The target is the PRC barrel domain of ribosome maturation factor RimM from Bordetella avium.

Target sequence: EDEYYWIDLVGCAFYSSVSGSDVRVGVVEEVFDNPAHAILRVVCQDAEGKALLDAKGRAREMLVPFVSAHIQAVDIAARRIDSDWPLED

Starting minibinder sequence: PSKRERVIEKVRENGLPERVIRVAEEIDEVGLDALLDSIEILIEKVPPDELEDKMEIFIRTAEMVVERKKREQAANQ

Computed backbone of the complex, before any changes:
Amino acid sequence: EDEYYWIDLVGCAFYSSVSGSDVRVGVVEEVFDNPAHAILRVVCQDAEGKALLDAKGRAREMLVPFVSAHIQAVDIAARRIDSDWPLED
Amino acid sequence: PSKRERVIEKVRENGLPERVIRVAEEIDEVGLDALLDSIEILIEKVPPDELEDKMEIFIRTAEMVVERKKREQAANQ
Repeated sequence: EDEYYWIDLVGCAFYSSVSGSDVRVGVVEEVFDNPAHAILRVVCQDAEGKALLDAKGRAREMLVPFVSAHIQAVDIAARRIDSDWPLED
Repeated sequence: PSKRERVIEKVRENGLPERVIRVAEEIDEVGLDALLDSIEILIEKVPPDELEDKMEIFIRTAEMVVERKKREQAANQ
């Protein structure tokens, strides 16, 4: 059932391989969803797990569609999601 | 209506950034499905006073997805 699987994503560490190696981007803090679709709200973190800030001093976040074109793996037991989602620099 | 037309309709109905329309015109069909679904979810689930900021965050990375696919296609030729 979709709601069961969507909510299990909250708290997973989000990774991107867009740079050619796995980069830990941050943590899924929230899921916006309906019965068929979901968007992950990922709060971006530095290497020590401290929240990164945007230009206005707010927590930097990404909104990532939970779609197979970009989501490469989900491991709920390991609390990890792998993707190729693009990163800001 | 087509998926691109549905995106235009959502942009106009909700006062969303016009950049969303340009992304809809440039993105491939798989990405267009994801774009439309994401817009509909954000409109429904995000509080109205946060919608513009969240949409701007979303569309900026959607533009990067489009640009990356263009570079990858060029590099594979």

All structures and binding outcomes described here are computed, and none is an experimental measurement.

## Step 1: Position 67

Changing the binder's glutamate 67 to arginine leaves predicted binding essentially unchanged. Neither side chain makes steady contact with the target from this spot on helix 4, which probably explains why reversing the charge matters so little. The starting design remains the running best.

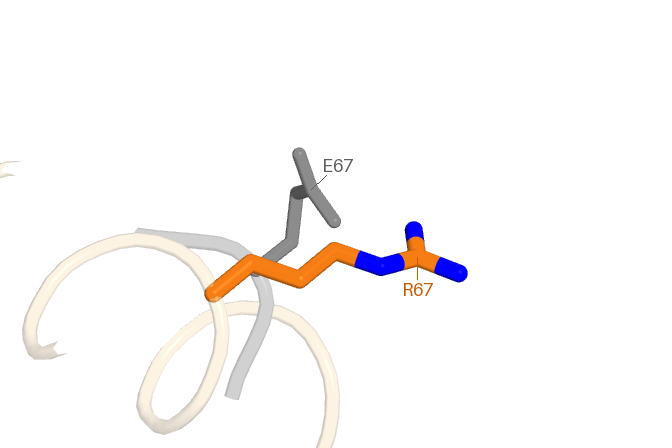
Glutamate 67 to arginine, with the old side chain in gray and the new in orange; target residues, blue in these close-ups, are too distant to appear. In every panel, a dashed line is a polar contact in that particular model; some don't hold up in repeat predictions, and the text doesn't count them.

## Step 2: Position 38

With serine 38 changed to lysine, the design ranks far lower. The small serine on helix 3 rests against the target's Ile39, whereas the lysine variant cannot be placed on the target with confidence, so its contacts are unknown. A long, charged side chain plausibly has too little room beside that hydrophobic residue. Serine stays.

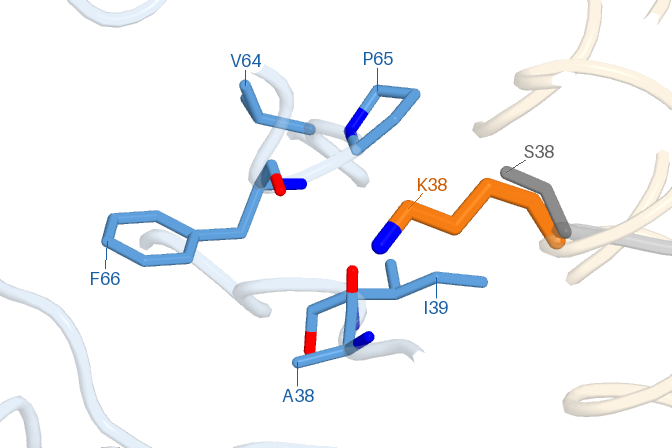
Serine 38 to lysine, overlaid on the earlier design's pose, with target Ala38, Ile39, Val64, Pro65 and Phe66.

## Step 3: Position 46

Substituting isoleucine for valine 46 gives about the same rank. Both branched, hydrophobic side chains reach from a binder loop to the target's Phe32. The extra carbon finds no new partner, and valine is retained.

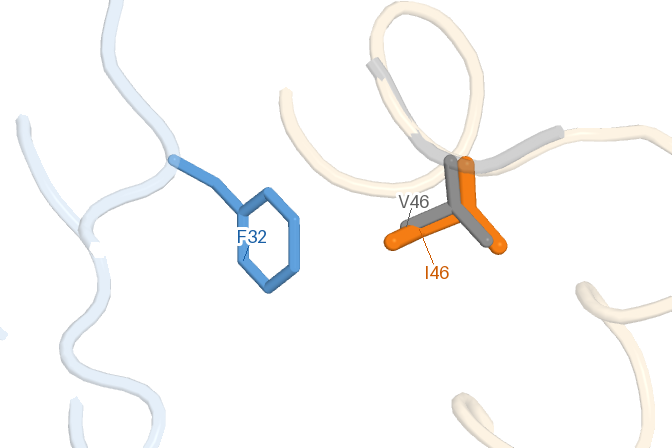
Valine 46 to isoleucine, beside target Phe32.

## Step 4: Position 57

Isoleucine 57 to threonine has little effect on predicted binding. On helix 4, isoleucine lies across the target's Glu61, Met62 and Leu63; the smaller, more polar threonine loses Met62 but keeps the others. Meanwhile, a hydrogen bond to the target's His37 passes from the binder's Asp37 to its Ser38. The Met62 contact appears dispensable here, but the substitution offers no advantage and is not kept.

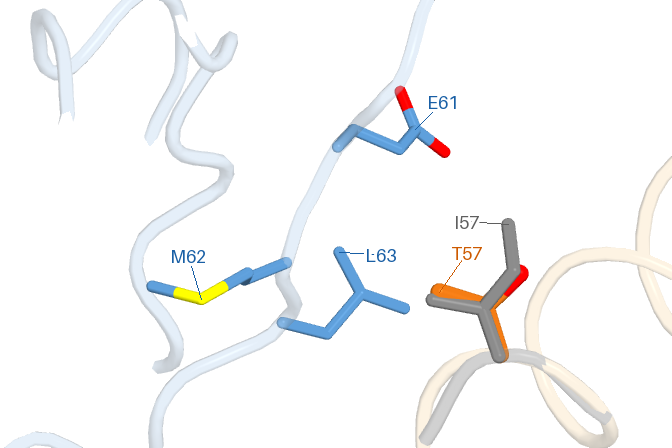
Isoleucine 57 to threonine, with target Glu61, Met62 and Leu63.

## Step 5: Position 34

When alanine 34 becomes glutamate, the rank holds roughly level. Alanine, on helix 3, only grazes the target's Val67. Glutamate reaches the target's Pro65 and His70 and hydrogen-bonds to the histidine. Elsewhere, the binder's Asp37 and Arg60 settle against target Ala36 and Glu88, respectively, and the His37 hydrogen bond again moves to Ser38.

Added contacts need not add up to a predicted gain. One possible reason is that a carboxylate must give up favorable interactions with water to make them. Alanine stays for now.

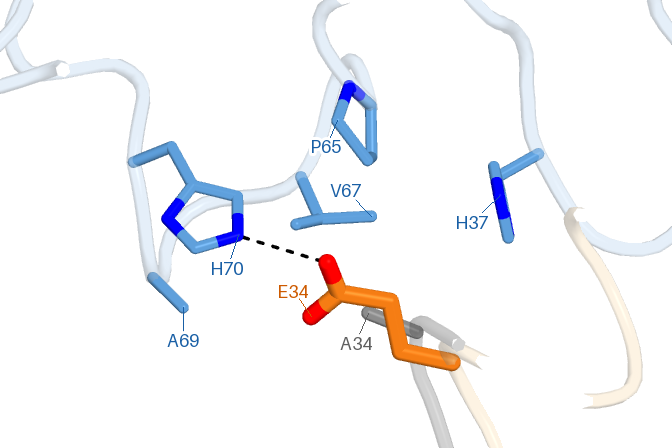
Alanine 34 to glutamate, near target His37, Pro65, Val67, Ala69 and His70.

## Step 6: Position 61

Threonine 61 to glycine greatly improves predicted binding. Threonine, on helix 4, presses against the target's Trp85, while glycine, having no side chain, just brushes Trp85 and Pro86. The binder's Arg68 also loses its contact with target Val18.

A gain in contacts does not account for this result. A reasonable inference is that threonine crowds the target's Trp85 loop and that removing it lets the helix sit more comfortably, even though glycine usually makes helices less stable. The Gly61 design becomes the running best.

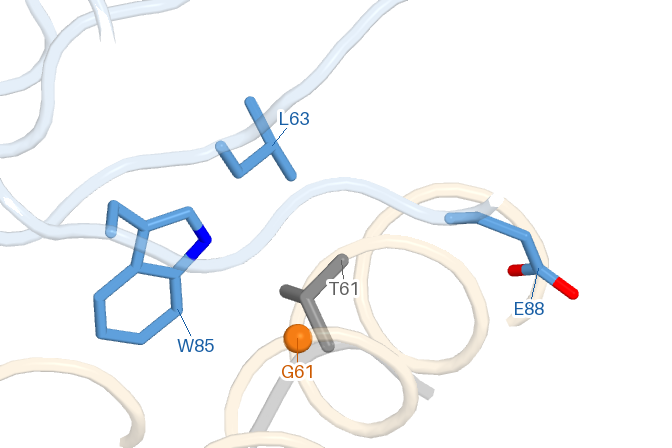
Threonine 61 to glycine, with target Leu63, Trp85 and Glu88.

## Step 7: Position 41

Changing isoleucine 41 to tryptophan sharply reduces predicted binding. In the running best, this helix 3 isoleucine nestles among the target's Phe32, Asp33, His37, Ala38 and Ile39. Tryptophan gains Asn34 and a hydrogen bond to the Asp33 backbone, but gives up His37 and Ala38.

The losses spread along the binder's helix: Asp37 no longer hydrogen-bonds to target His37, Ser38 leaves target Ile39, and Lys45 stops resting on target Phe32. This pattern suggests that the large ring pushes its neighbors away from their partners. Isoleucine is retained.

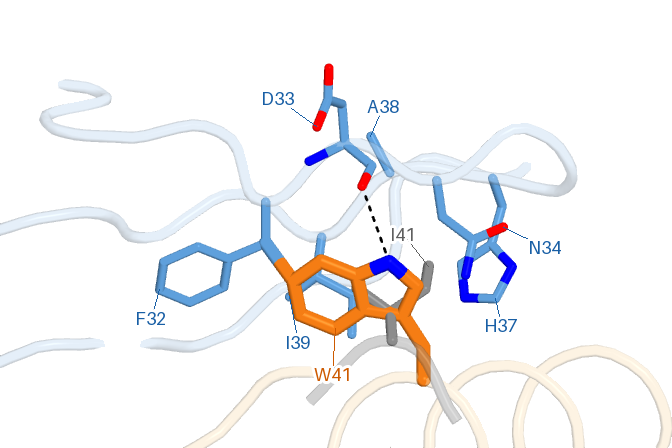
Isoleucine 41 to tryptophan, among target Phe32, Asp33, Asn34, His37, Ala38 and Ile39.

## Step 8: Position 61

The design with glycine 61 changed to tyrosine ranks lower. Where glycine only skims Trp85 and Pro86 of the target, tyrosine lies against both and extends to Met62 and Glu88. The binder's Ile57 loses its own contact with Met62. The ring may be wedging into a space that is better left empty, so that touching more of the target comes with a poorer fit. Glycine stays.

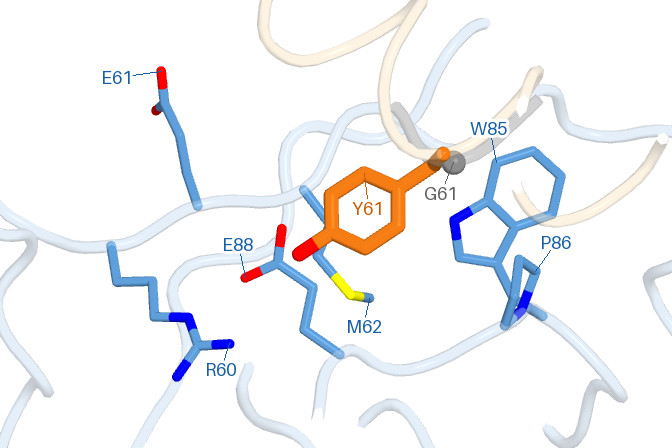
Glycine 61 to tyrosine, with target Arg60, Glu61, Met62, Trp85, Pro86 and Glu88.

## Step 9: Position 61

Replacing glycine 61 with asparagine reduces predicted binding by a wide margin. In place of glycine's light touch, asparagine sits against the target's Met62 and Trp85 and hydrogen-bonds to the Leu63 backbone. The binder's Arg68 regains target Val18 but loses its salt bridge to target Asp84.

Asparagine is smaller than tyrosine yet costs more, so bulk cannot be the whole explanation. Confining a polar amide in a tight, largely hydrophobic spot may add a penalty that the hydrogen bond does not repay. The running best keeps glycine.

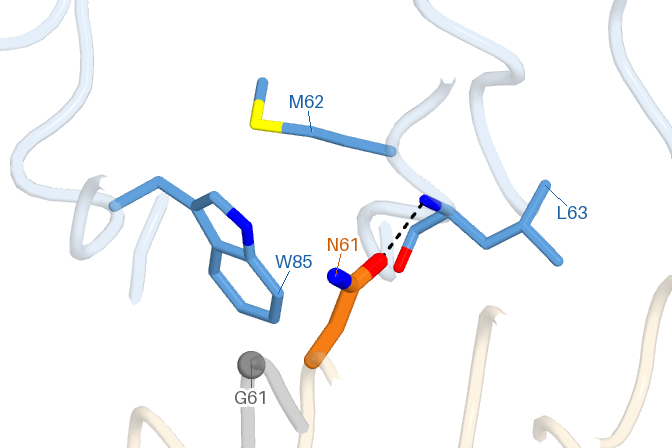
Glycine 61 to asparagine, beside target Met62, Leu63 and Trp85.

## Step 10: Position 30

Predicted binding is about the same after valine 30 is changed to leucine. Valine, on helix 3, has only a glancing contact with the target's Ala69, and leucine has no steady partner. The hydrogen bond to target His37 shifts from Asp37 to Ser38 once more. Position 30 seems too peripheral for this modest change to matter, and valine stays.

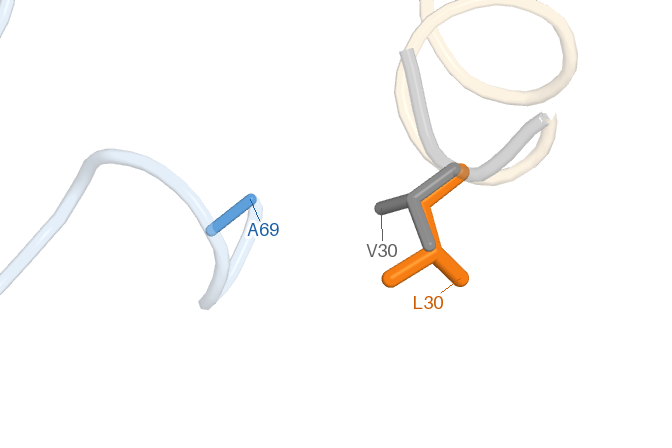
Valine 30 to leucine, near target Ala69.

## Step 11: Position 61

Glycine 61 to arginine puts the design far lower in rank. Arginine goes well beyond glycine's faint contacts, spreading over the target's Met62, Trp85, Pro86, Leu87 and Glu88. It also hydrogen-bonds to the Pro86 backbone and forms a salt bridge with Glu88.

These interactions look attractive individually, yet threonine, tyrosine, asparagine and arginine all trail glycine here. The simplest reading is that the helix needs clearance at this point, and that new bonds do not make up for taking it away. Gly61 is carried forward.

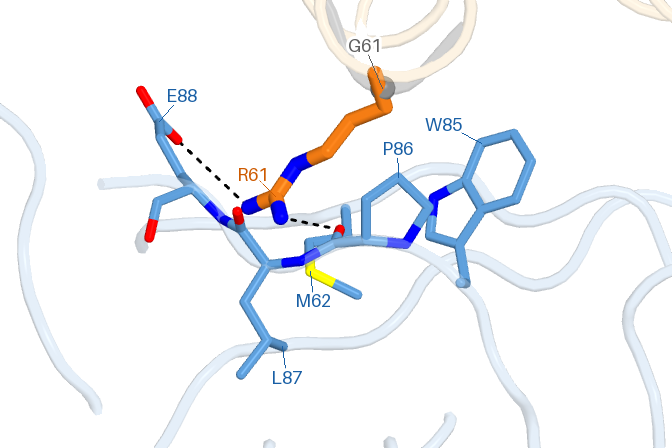
Glycine 61 to arginine, with target Met62, Trp85, Pro86, Leu87 and Glu88.

## Step 12: Position 53

Lengthening aspartate 53 to glutamate makes no appreciable difference to the rank. Either acid forms a salt bridge from helix 4 to the target's Arg58. Glutamate also comes near the target's Asp54, a like charge, without an evident net cost. Aspartate is kept.

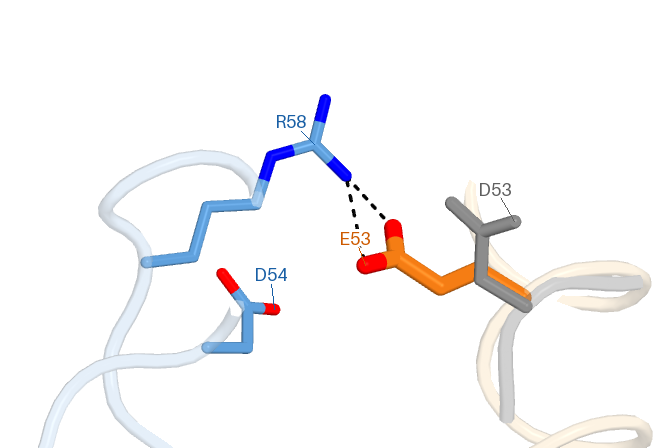
Aspartate 53 to glutamate, with target Asp54 and Arg58.

## Step 13: Position 34

With alanine 34 changed to tyrosine, predicted binding is improved. In the running best, alanine touches only the target's Val67. Tyrosine keeps that contact, extends across Pro65, His70 and Trp85, and hydrogen-bonds to His70. The hydrogen bond to target His37 moves from Asp37 to Ser38, but that swap has also accompanied steps with no gain.

Glutamate bonded to His70 as well, without raising the rank, although it was tried before Gly61 was in place. The likelier source of the benefit is therefore the aromatic ring, which covers a largely hydrophobic patch that alanine cannot span. The design with Tyr34 and Gly61 is the new running best.

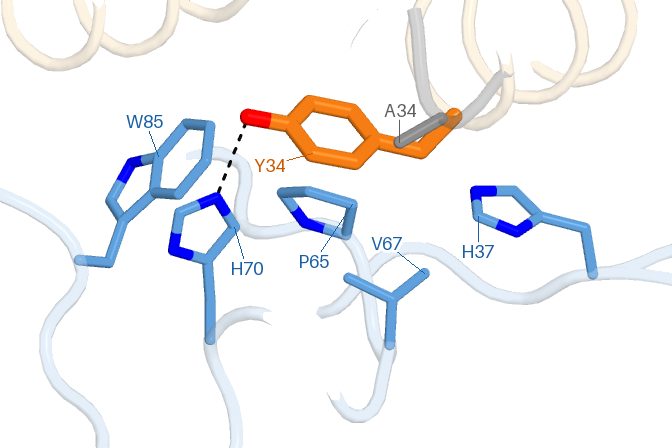
Alanine 34 to tyrosine, with target His37, Pro65, Val67, His70 and Trp85.

## Step 14: Position 58

Exchanging phenylalanine 58 for tryptophan ranks lower. Phenylalanine, on helix 4, lies against the target's Leu63 and Pro65, while tryptophan keeps only Leu63. The hydrogen bond to target His37 returns from Ser38 to Asp37. The larger ring system probably cannot lie the same way, so it covers this hydrophobic surface less well despite its size. Phenylalanine stays.

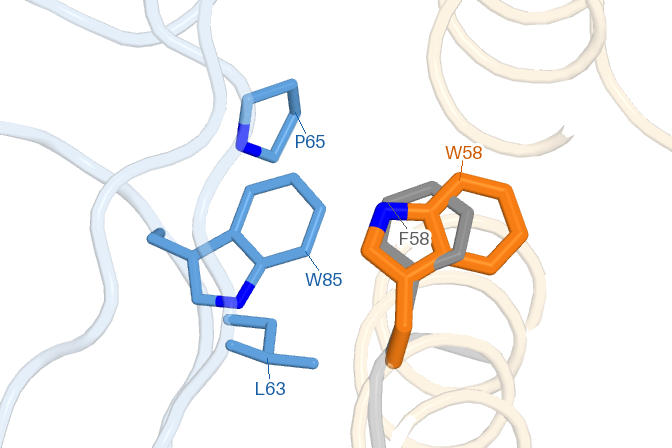
Phenylalanine 58 to tryptophan, with target Leu63, Pro65 and Trp85.

## Step 15: Position 9

Switching glutamate 9 to arginine leaves the rank about where it was. This residue is on helix 1, and neither version engages the target steadily. As at position 67, a charge reversal outside the interface has little predicted effect, and the substitution is set aside.

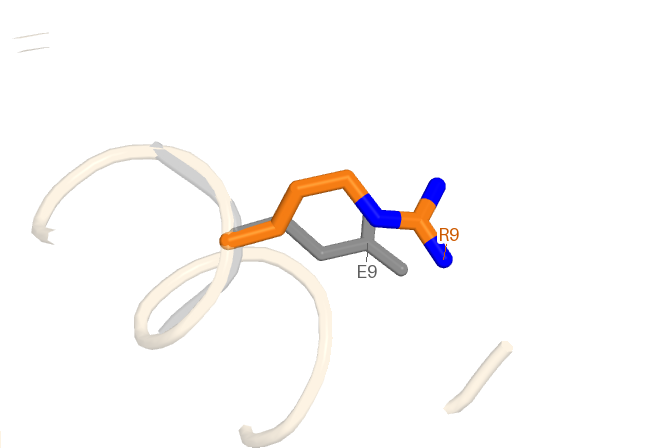
Glutamate 9 to arginine, with no target residue near enough to show.

## Step 16: Position 44

After glutamate 44 is changed to leucine, predicted binding is largely unchanged. Although this position lies on helix 3 next to interface residues, neither side chain makes lasting contact with the target. The added hydrophobic surface apparently has nothing to bury itself against, so glutamate remains.

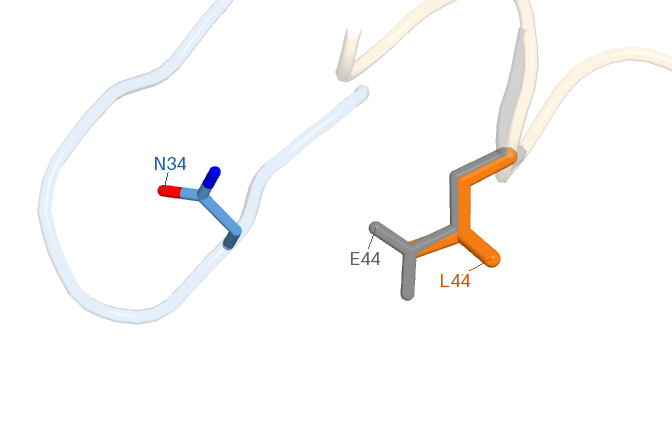
Glutamate 44 to leucine, near target Asn34.

## The resulting design

The best design overall carries threonine 61 to glycine and alanine 34 to tyrosine. It ranks far higher than the starting design, and its interface is predicted with confidence.

Final sequence: PSKRERVIEKVRENGLPERVIRVAEEIDEVGLDYLLDSIEILIEKVPPDELEDKMEIFIRGAEMVVERKKREQAANQ

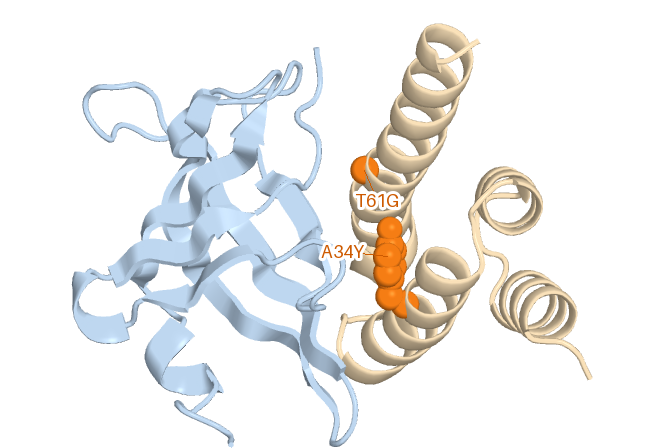
The final complex, with the target in pale blue, the binder in pale orange and the side chains that differ from the start as orange spheres.

The predictions favor a binder whose helices 3 and 4 fit closely over the target's hydrophobic surface. On helix 3, they favor an aromatic side chain such as tyrosine at 34, covering target Pro65, Val67, His70 and Trp85; a small residue at 38, beside target Ile39; and a compact hydrophobic one at 41, between target Phe32 and Ile39. On helix 4, they favor phenylalanine at 58, against target Leu63 and Pro65, and glycine at 61, facing target Trp85.

Around this core, valine or isoleucine at 46, either acid at 53, and isoleucine or threonine at 57 rank alike. The binder's Leu42, Met64 and Val65 add hydrophobic contact, Lys45 hydrogen-bonds to the target's Asp33 backbone, and Lys54, Arg60 and Arg68 pair with target Glu61, Glu88 and Asp84, respectively, although none of these binder positions was varied.

The substitutions tried at 9, 30, 44 and 67 offer little. What the predictions disfavor is lysine at 38, tryptophan at 41 or 58, and every side chain tried at 61, even those that bring new hydrogen bonds or a salt bridge.